Engineer: The target is the maturation protein from Leviviricetes.

Target sequence: MALADPAVVTINAVAKNLVRVRQDGYSSEYILTESTQEFRFNVRNTTYVDKKRGGAIINRHNVEIINNVFPVAPSTVGIRRKAYVVIENQQGDTLADPVNVALGLLAYLTASSGANITKMLNSES

Starting minibinder: SSDEEIKEFEEYNRIWNKFDEKEDKLEEKGRANGGYFSEEYFKAYDKIWADFDKEMEELEDKYA

Predicted structure:
Amino acid sequence: MALADPAVVTINAVAKNLVRVRQDGYSSEYILTESTQEFRFNVRNTTYVDKKRGGAIINRHNVEIINNVFPVAPSTVGIRRKAYVVIENQQGDTLADPVNVALGLLAYLTASSGANITKMLNSES
Amino acid sequence: SSDEEIKEFEEYNRIWNKFDEKEDKLEEKGRANGGYFSEEYFKAYDKIWADFDKEMEELEDKYA
């Protein structure tokens, strides 16, 4: 099952509809370009071997959103904002279990209108 | 040891910063040329993250 096209990401109560520009068996890329900024949404799926866990094969899923704010003259430098989530699951594990772990992390980050995200951006831990 | 944990974390950050910079530069190039959707762009993007995965695996092996 593929992720939806467009990928809809709501930012500050505005739905951003990112159109798929590439998909293969391991990755997909989506973009929305506006007059003053662009948004990119990228999915990458890879694997590696966990030697500490008896050679278990680990699936690594990287999902990221990037917001590039274009420079405003006379400046030649814009602003880049990036957030990503990496979720890993062992091949052969019960899928519901790593899903529930990921849901727990995401619920923590989004709770109370993102209060914990704000604390993190103020370098609180 | 805590010294090894600090070194591992610093290397982890260095690897992320290196490849994040490569991604940023590739995006600038793609945007400037209107070439986000070219085969050359996609190959460069995939190489960045394949190299990242390799370096991360090497890091995990080093501190295993």

Analyst: Every structure and binding outcome here is computed, not measured.

Engineer: The binder's Glu60, in helix 2, rests against target Tyr48 and forms a salt bridge with target Arg60. Where does Glu60Asn land relative to the starting baseline?

Analyst: On par in the predictions, so the baseline stays. Asn60 hydrogen-bonds to target Asp50 and touches target Lys52, which also pairs with binder Glu8. The new contacts may simply offset those lost.

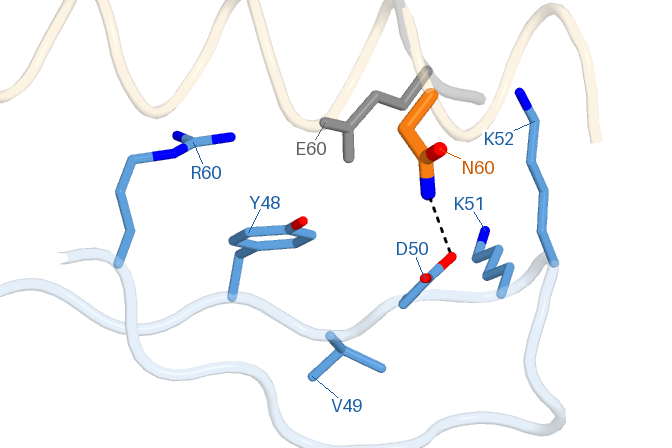
Glu60Asn, with the old side chain gray, the new one orange, and target residues including Tyr48, Asp50, Lys52 and Arg60 blue. Here and below, any dashes link polar atoms that lie close in one sampled model; the discussion ignores those that don't recur across predictions.

Engineer: Binder Asp20, in helix 1, pairs with target Lys82. Should Asp20Ala be considered a gain-of-binding variant?

Analyst: No, it is predicted to lose binding, and the binder cannot be placed reliably. Alanine has no charge to offer the lysine, which suggests that salt bridge matters.

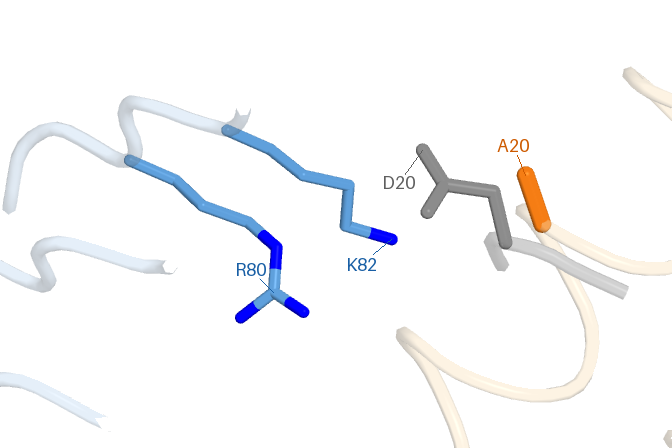
Asp20Ala beside target Arg80 and Lys82.

Engineer: Arg31, in the binder's first helix, lies against target Glu38 and Phe70, forming a salt bridge with the glutamate. Does Arg31Ile retain less affinity than the baseline?

Analyst: Yes, it is expected to retain less. No dependable bound structure emerges, but isoleucine probably lacks both the reach and the charge this site favors.

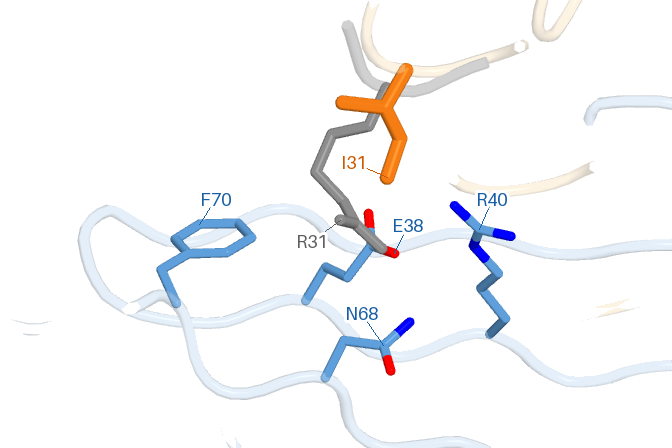
Arg31Ile with target Glu38, Arg40, Asn68 and Phe70.

Engineer: Binder Lys22, also in helix 1, has no consistent target contact. Should Lys22Arg be avoided?

Analyst: Not necessarily; it is modelled as neutral, though it is not carried forward. Arginine finds no steady partner either, so the interface presumably sees little difference.

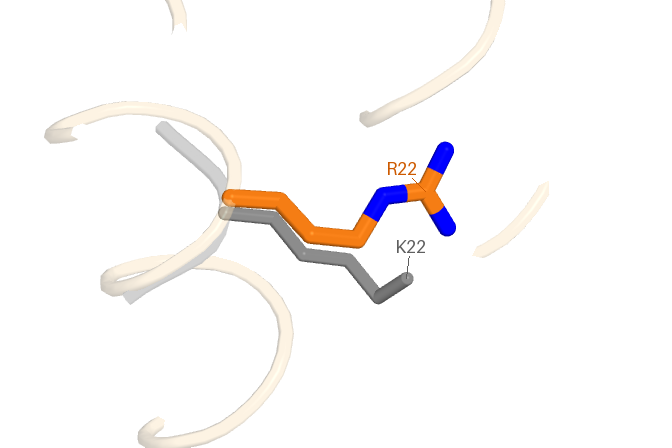
Lys22Arg, with no target residue near enough to draw.

Engineer: Phe42, in the binder's second helix, packs against target Arg22 and Glu29. Assess whether Phe42Val is likely to gain or lose affinity.

Analyst: Likely to lose it, by prediction, and its placement is uncertain. A short, branched valine probably cannot cover those long side chains as the ring does.

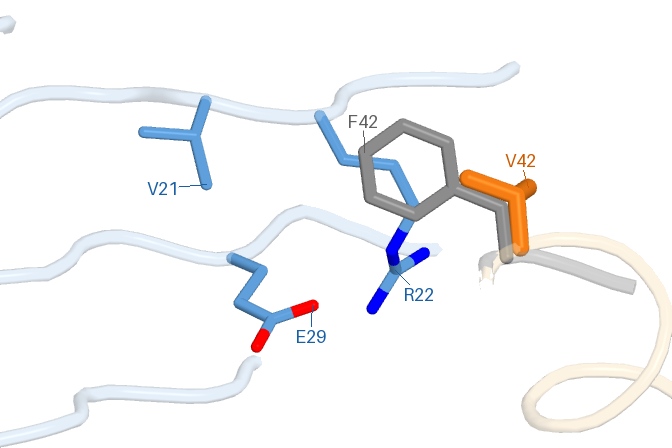
Phe42Val near target Val21, Arg22 and Glu29.

Engineer: Back at binder Arg31, which contacts target Glu38 and Phe70, where does Arg31Leu land relative to the baseline?

Analyst: Below it in predicted binding, with no trustworthy docked arrangement. Leucine and isoleucine both fall short, suggesting that hydrophobic bulk cannot replace the pairing with Glu38.

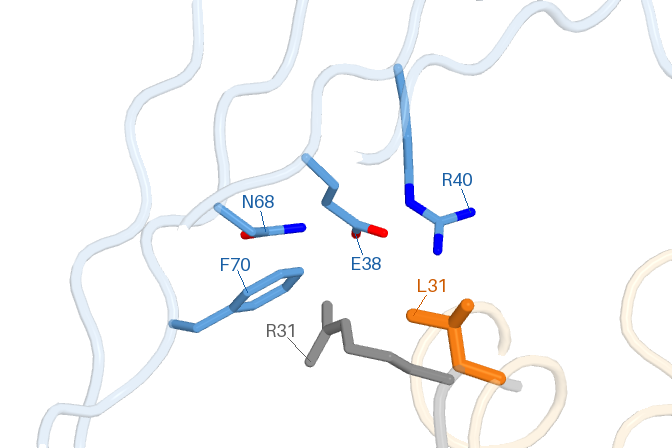
Arg31Leu with target Glu38, Arg40, Asn68 and Phe70.

Engineer: In binder helix 2, Glu57 only grazes target Val49, while Glu60 contacts target Tyr48 and Arg60. Is Glu57Gln/Glu60Asn a gain-of-binding variant?

Analyst: Yes, it gains predicted binding and becomes the baseline. Gln57 hydrogen-bonds to the target's Val49 backbone, and Asn60 to its Asp50 and the backbone of its Lys51. Binder Glu8 and Glu23 gain salt bridges to target Lys52 and Arg44 respectively, and binder Ala64 meets Lys51. Since Glu60Asn alone is neutral, Gln57 seems important, by itself or together with Asn60. Its amide can donate a hydrogen bond, which charged glutamate cannot.

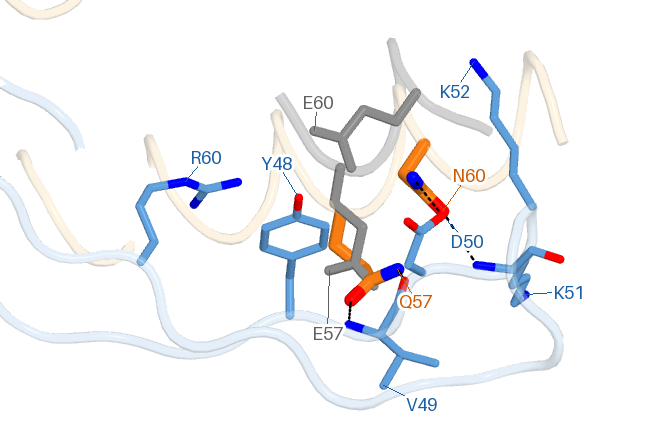
Glu57Gln/Glu60Asn alongside target Tyr48 through Lys52 and Arg60.

Engineer: Binder Glu8 now pairs with target Lys52, and binder Arg31 still meets target Glu38 and Phe70. Does Glu8Trp/Arg31Asn retain less affinity than the baseline?

Analyst: Yes, far less in the predictions, which settle on no clear binding mode. Removing salt bridges at separate sites may explain it, but neither mutation's share can be isolated.

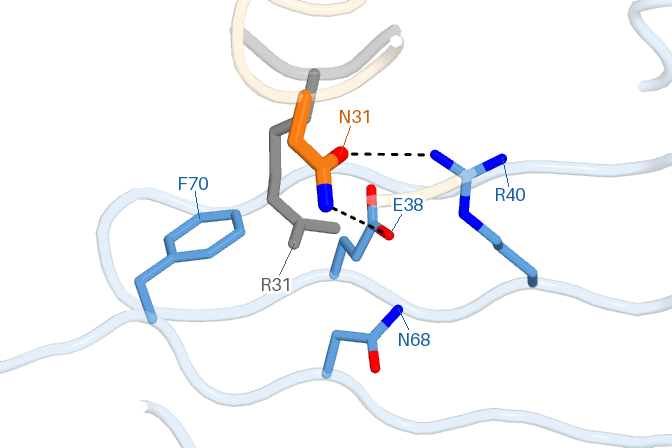
Arg31Asn with target Glu38, Arg40, Asn68 and Phe70.

Engineer: Tyr45, in binder helix 2, sits against target Glu29 and Arg44 and hydrogen-bonds to the latter. Should Tyr45His be avoided?

Analyst: Yes, computed binding drops. Histidine hydrogen-bonds to Glu29 but gives up Arg44. The smaller ring probably cannot span both.

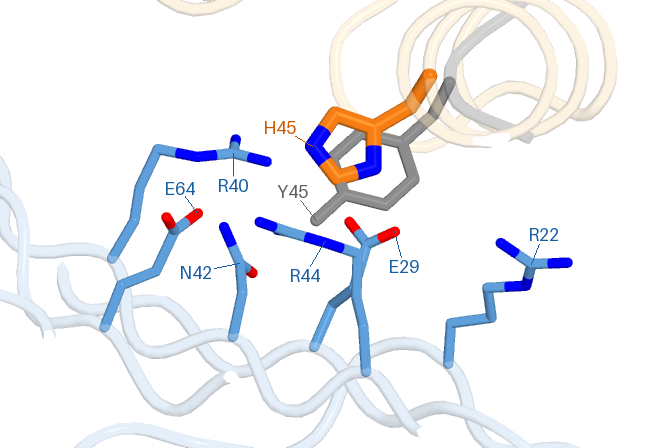
Tyr45His among target residues including Glu29, Arg40 and Arg44.

Engineer: Binder Gln57 hydrogen-bonds to the backbone of target Val49. Assess whether Gln57Met is likely to gain or lose affinity.

Analyst: It is expected to lose affinity. Methionine only brushes target Tyr48, and other contacts disappear, including binder Asn60's bond to the target's Lys51 backbone. Methionine is similar in length to glutamine, so the missing amide is the likely cause.

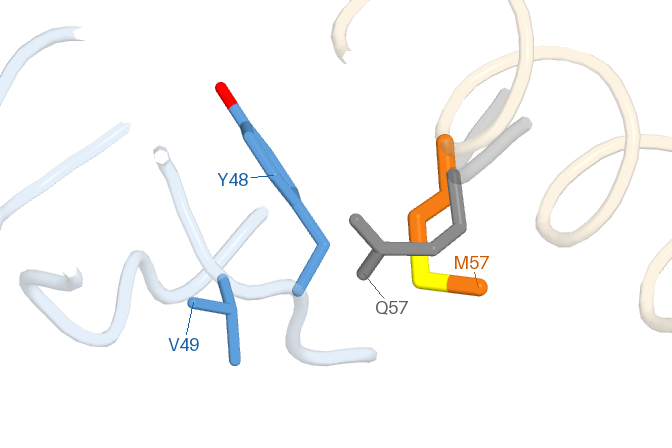
Gln57Met beside target Tyr48 and Val49.

Engineer: Gln57Trp replaces that same partner of target Val49 with an aromatic side chain. Where does it land relative to the baseline?

Analyst: Far below it, as modelled, with no reliable complex to inspect. The bulky indole may fit poorly while also sacrificing glutamine's backbone bond.

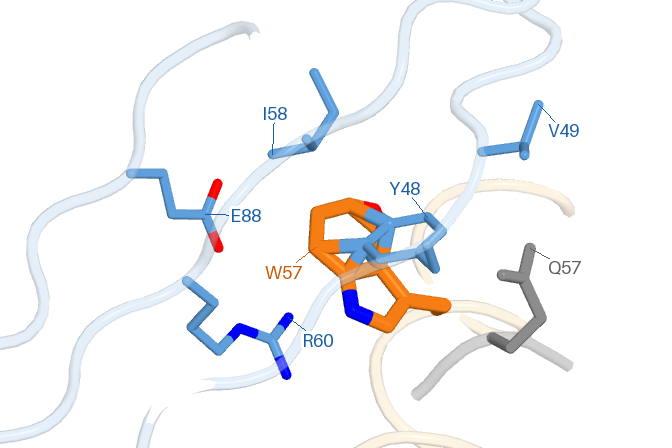
Gln57Trp near target residues including Tyr48, Val49 and Arg60.

Engineer: Tyr36, in the loop between the binder's helices, touches target Ile31 and Glu38 and hydrogen-bonds to Glu38. Should Tyr36Glu be considered a gain-of-binding variant?

Analyst: Yes, it is predicted to gain binding and is carried forward. Glu36 forms a salt bridge with target Arg40, and binder Phe42 gains packing against target Glu29. These may outweigh the like charges brought together: binder Glu36 near target Glu38, and binder Arg31 near target Arg40.

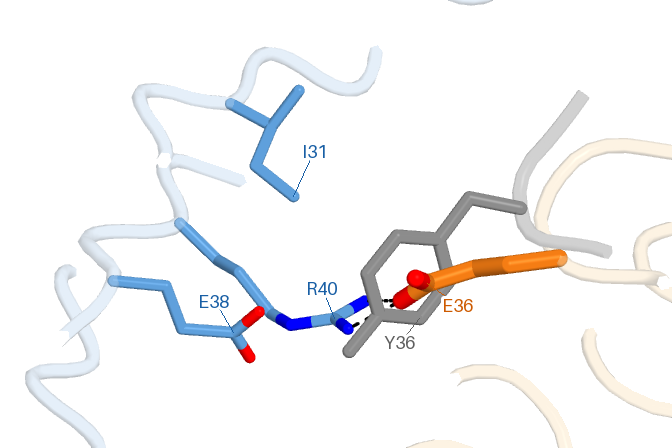
Tyr36Glu with target Ile31, Glu38 and Arg40.

Engineer: Asp53, in binder helix 2, touches and hydrogen-bonds to target Thr46 and pairs with target Arg60. Does Asp53Pro retain less affinity than the new baseline?

Analyst: Yes, its predicted affinity is far lower, and its position on the target is unresolved. Proline removes the carboxylate and lacks the backbone NH a helix needs, so it probably harms both contacts and fold.

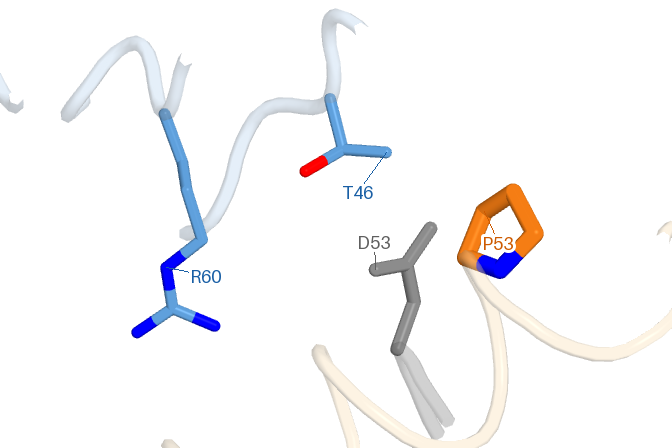
Asp53Pro beside target Thr46 and Arg60.

Engineer: Binder Gln57 still bonds to the target's Val49 backbone. Should Gln57Phe be avoided?

Analyst: Yes, modelled binding drops sharply. Phenylalanine does lie against target Tyr48, but the backbone bond goes, as do the links from binder Glu8, Glu23 and Asn60 to target Lys52, Arg44 and Asp50 respectively. As with methionine and tryptophan, hydrophobic surface seems a poor substitute for the amide.

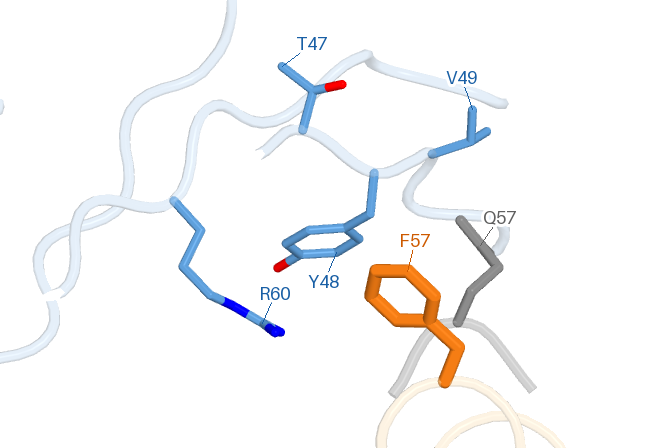
Gln57Phe with target Thr47, Tyr48, Val49 and Arg60.

Engineer: In binder helix 2, Tyr45 contacts target Glu29 and Arg44, while Met56 scarcely reaches target Arg60. Assess whether Tyr45Lys/Met56Leu is likely to gain or lose affinity.

Analyst: Likely to lose it, according to the predictions. Lys45 pairs with Glu29 but leaves Arg44 and approaches the target's positive Arg40. Leu56 packs against Arg60, and other contacts appear, while binder Glu23 loses its salt bridges to target Arg80 and Lys82. The losses apparently dominate, though neither mutation can be blamed alone.

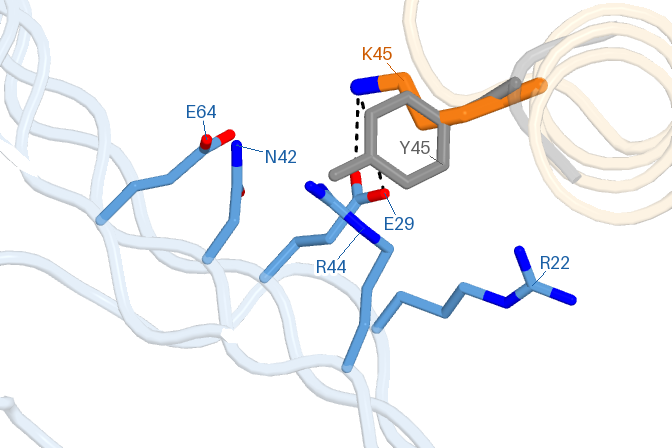
Tyr45Lys among target residues including Arg22, Glu29 and Arg44.

Engineer: Gly30, in binder helix 1, makes no lasting target contact. Where does Gly30Gln land relative to the baseline?

Analyst: Above it in predicted binding, so it is kept. Gln30 hydrogen-bonds to target Arg40, which loses its salt bridges to binder Glu27 and Glu36. Glu36 also no longer sits close to target Glu38. The new bond, reduced repulsion and glutamine's greater helix propensity may all help, but the contacts alone don't settle the balance.

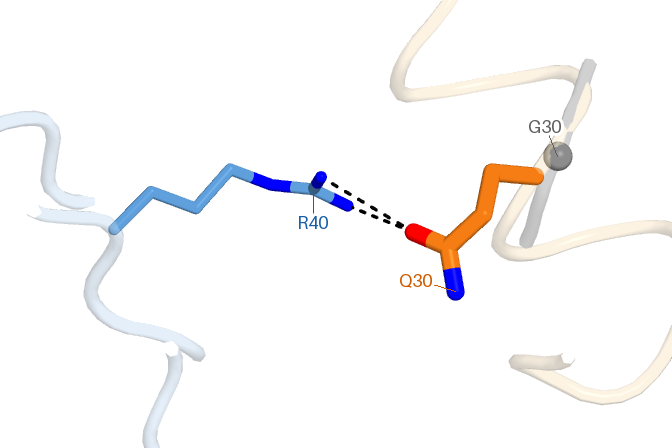
Gly30Gln beside target Arg40.

Engineer: Which design is best overall?

Analyst: The one carrying Gly30Gln/Tyr36Glu/Glu57Gln/Glu60Asn. Its predicted binding is far better than the starting design's, and its interface is modelled with confidence.

Final sequence: SSDEEIKEFEEYNRIWNKFDEKEDKLEEKQRANGGEFSEEYFKAYDKIWADFDKEMQELNDKYA

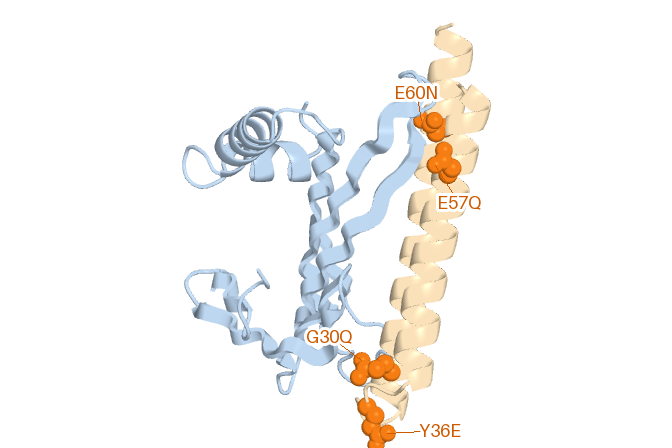
The final complex, with the target pale blue, the binder pale orange, and side chains that differ from the start as orange spheres.

Engineer: What does this target want from a binder?

Analyst: The predictions favor acidic side chains facing the basic residues on the target's strands. Binder Asp20 pairs with target Lys82 and binder Asp53 with target Arg60, while binder Glu23, Asp24 and Glu27, none varied here, surround target Arg80. Binder position 31 instead favors arginine, reaching target Glu38 and Phe70.

They also favor large aromatics at binder Phe42 and Tyr45, spread over target Arg22, Glu29 and Arg44. Binder Trp16, Phe37 and Trp49 add packing, though no variant tests them. Along target Val49 to Lys51, the preference is for amides that bond to the backbone, supplied by binder Gln57 together with Asn60. Near target Arg40, binder Gln30 and Glu36 are favored, although Glu36's salt bridge does not persist in the final design.

The predictions argue against hydrophobic replacements at binder positions 31 and 57, smaller side chains at 42 and 45, removing the charge at 20, and proline at 53.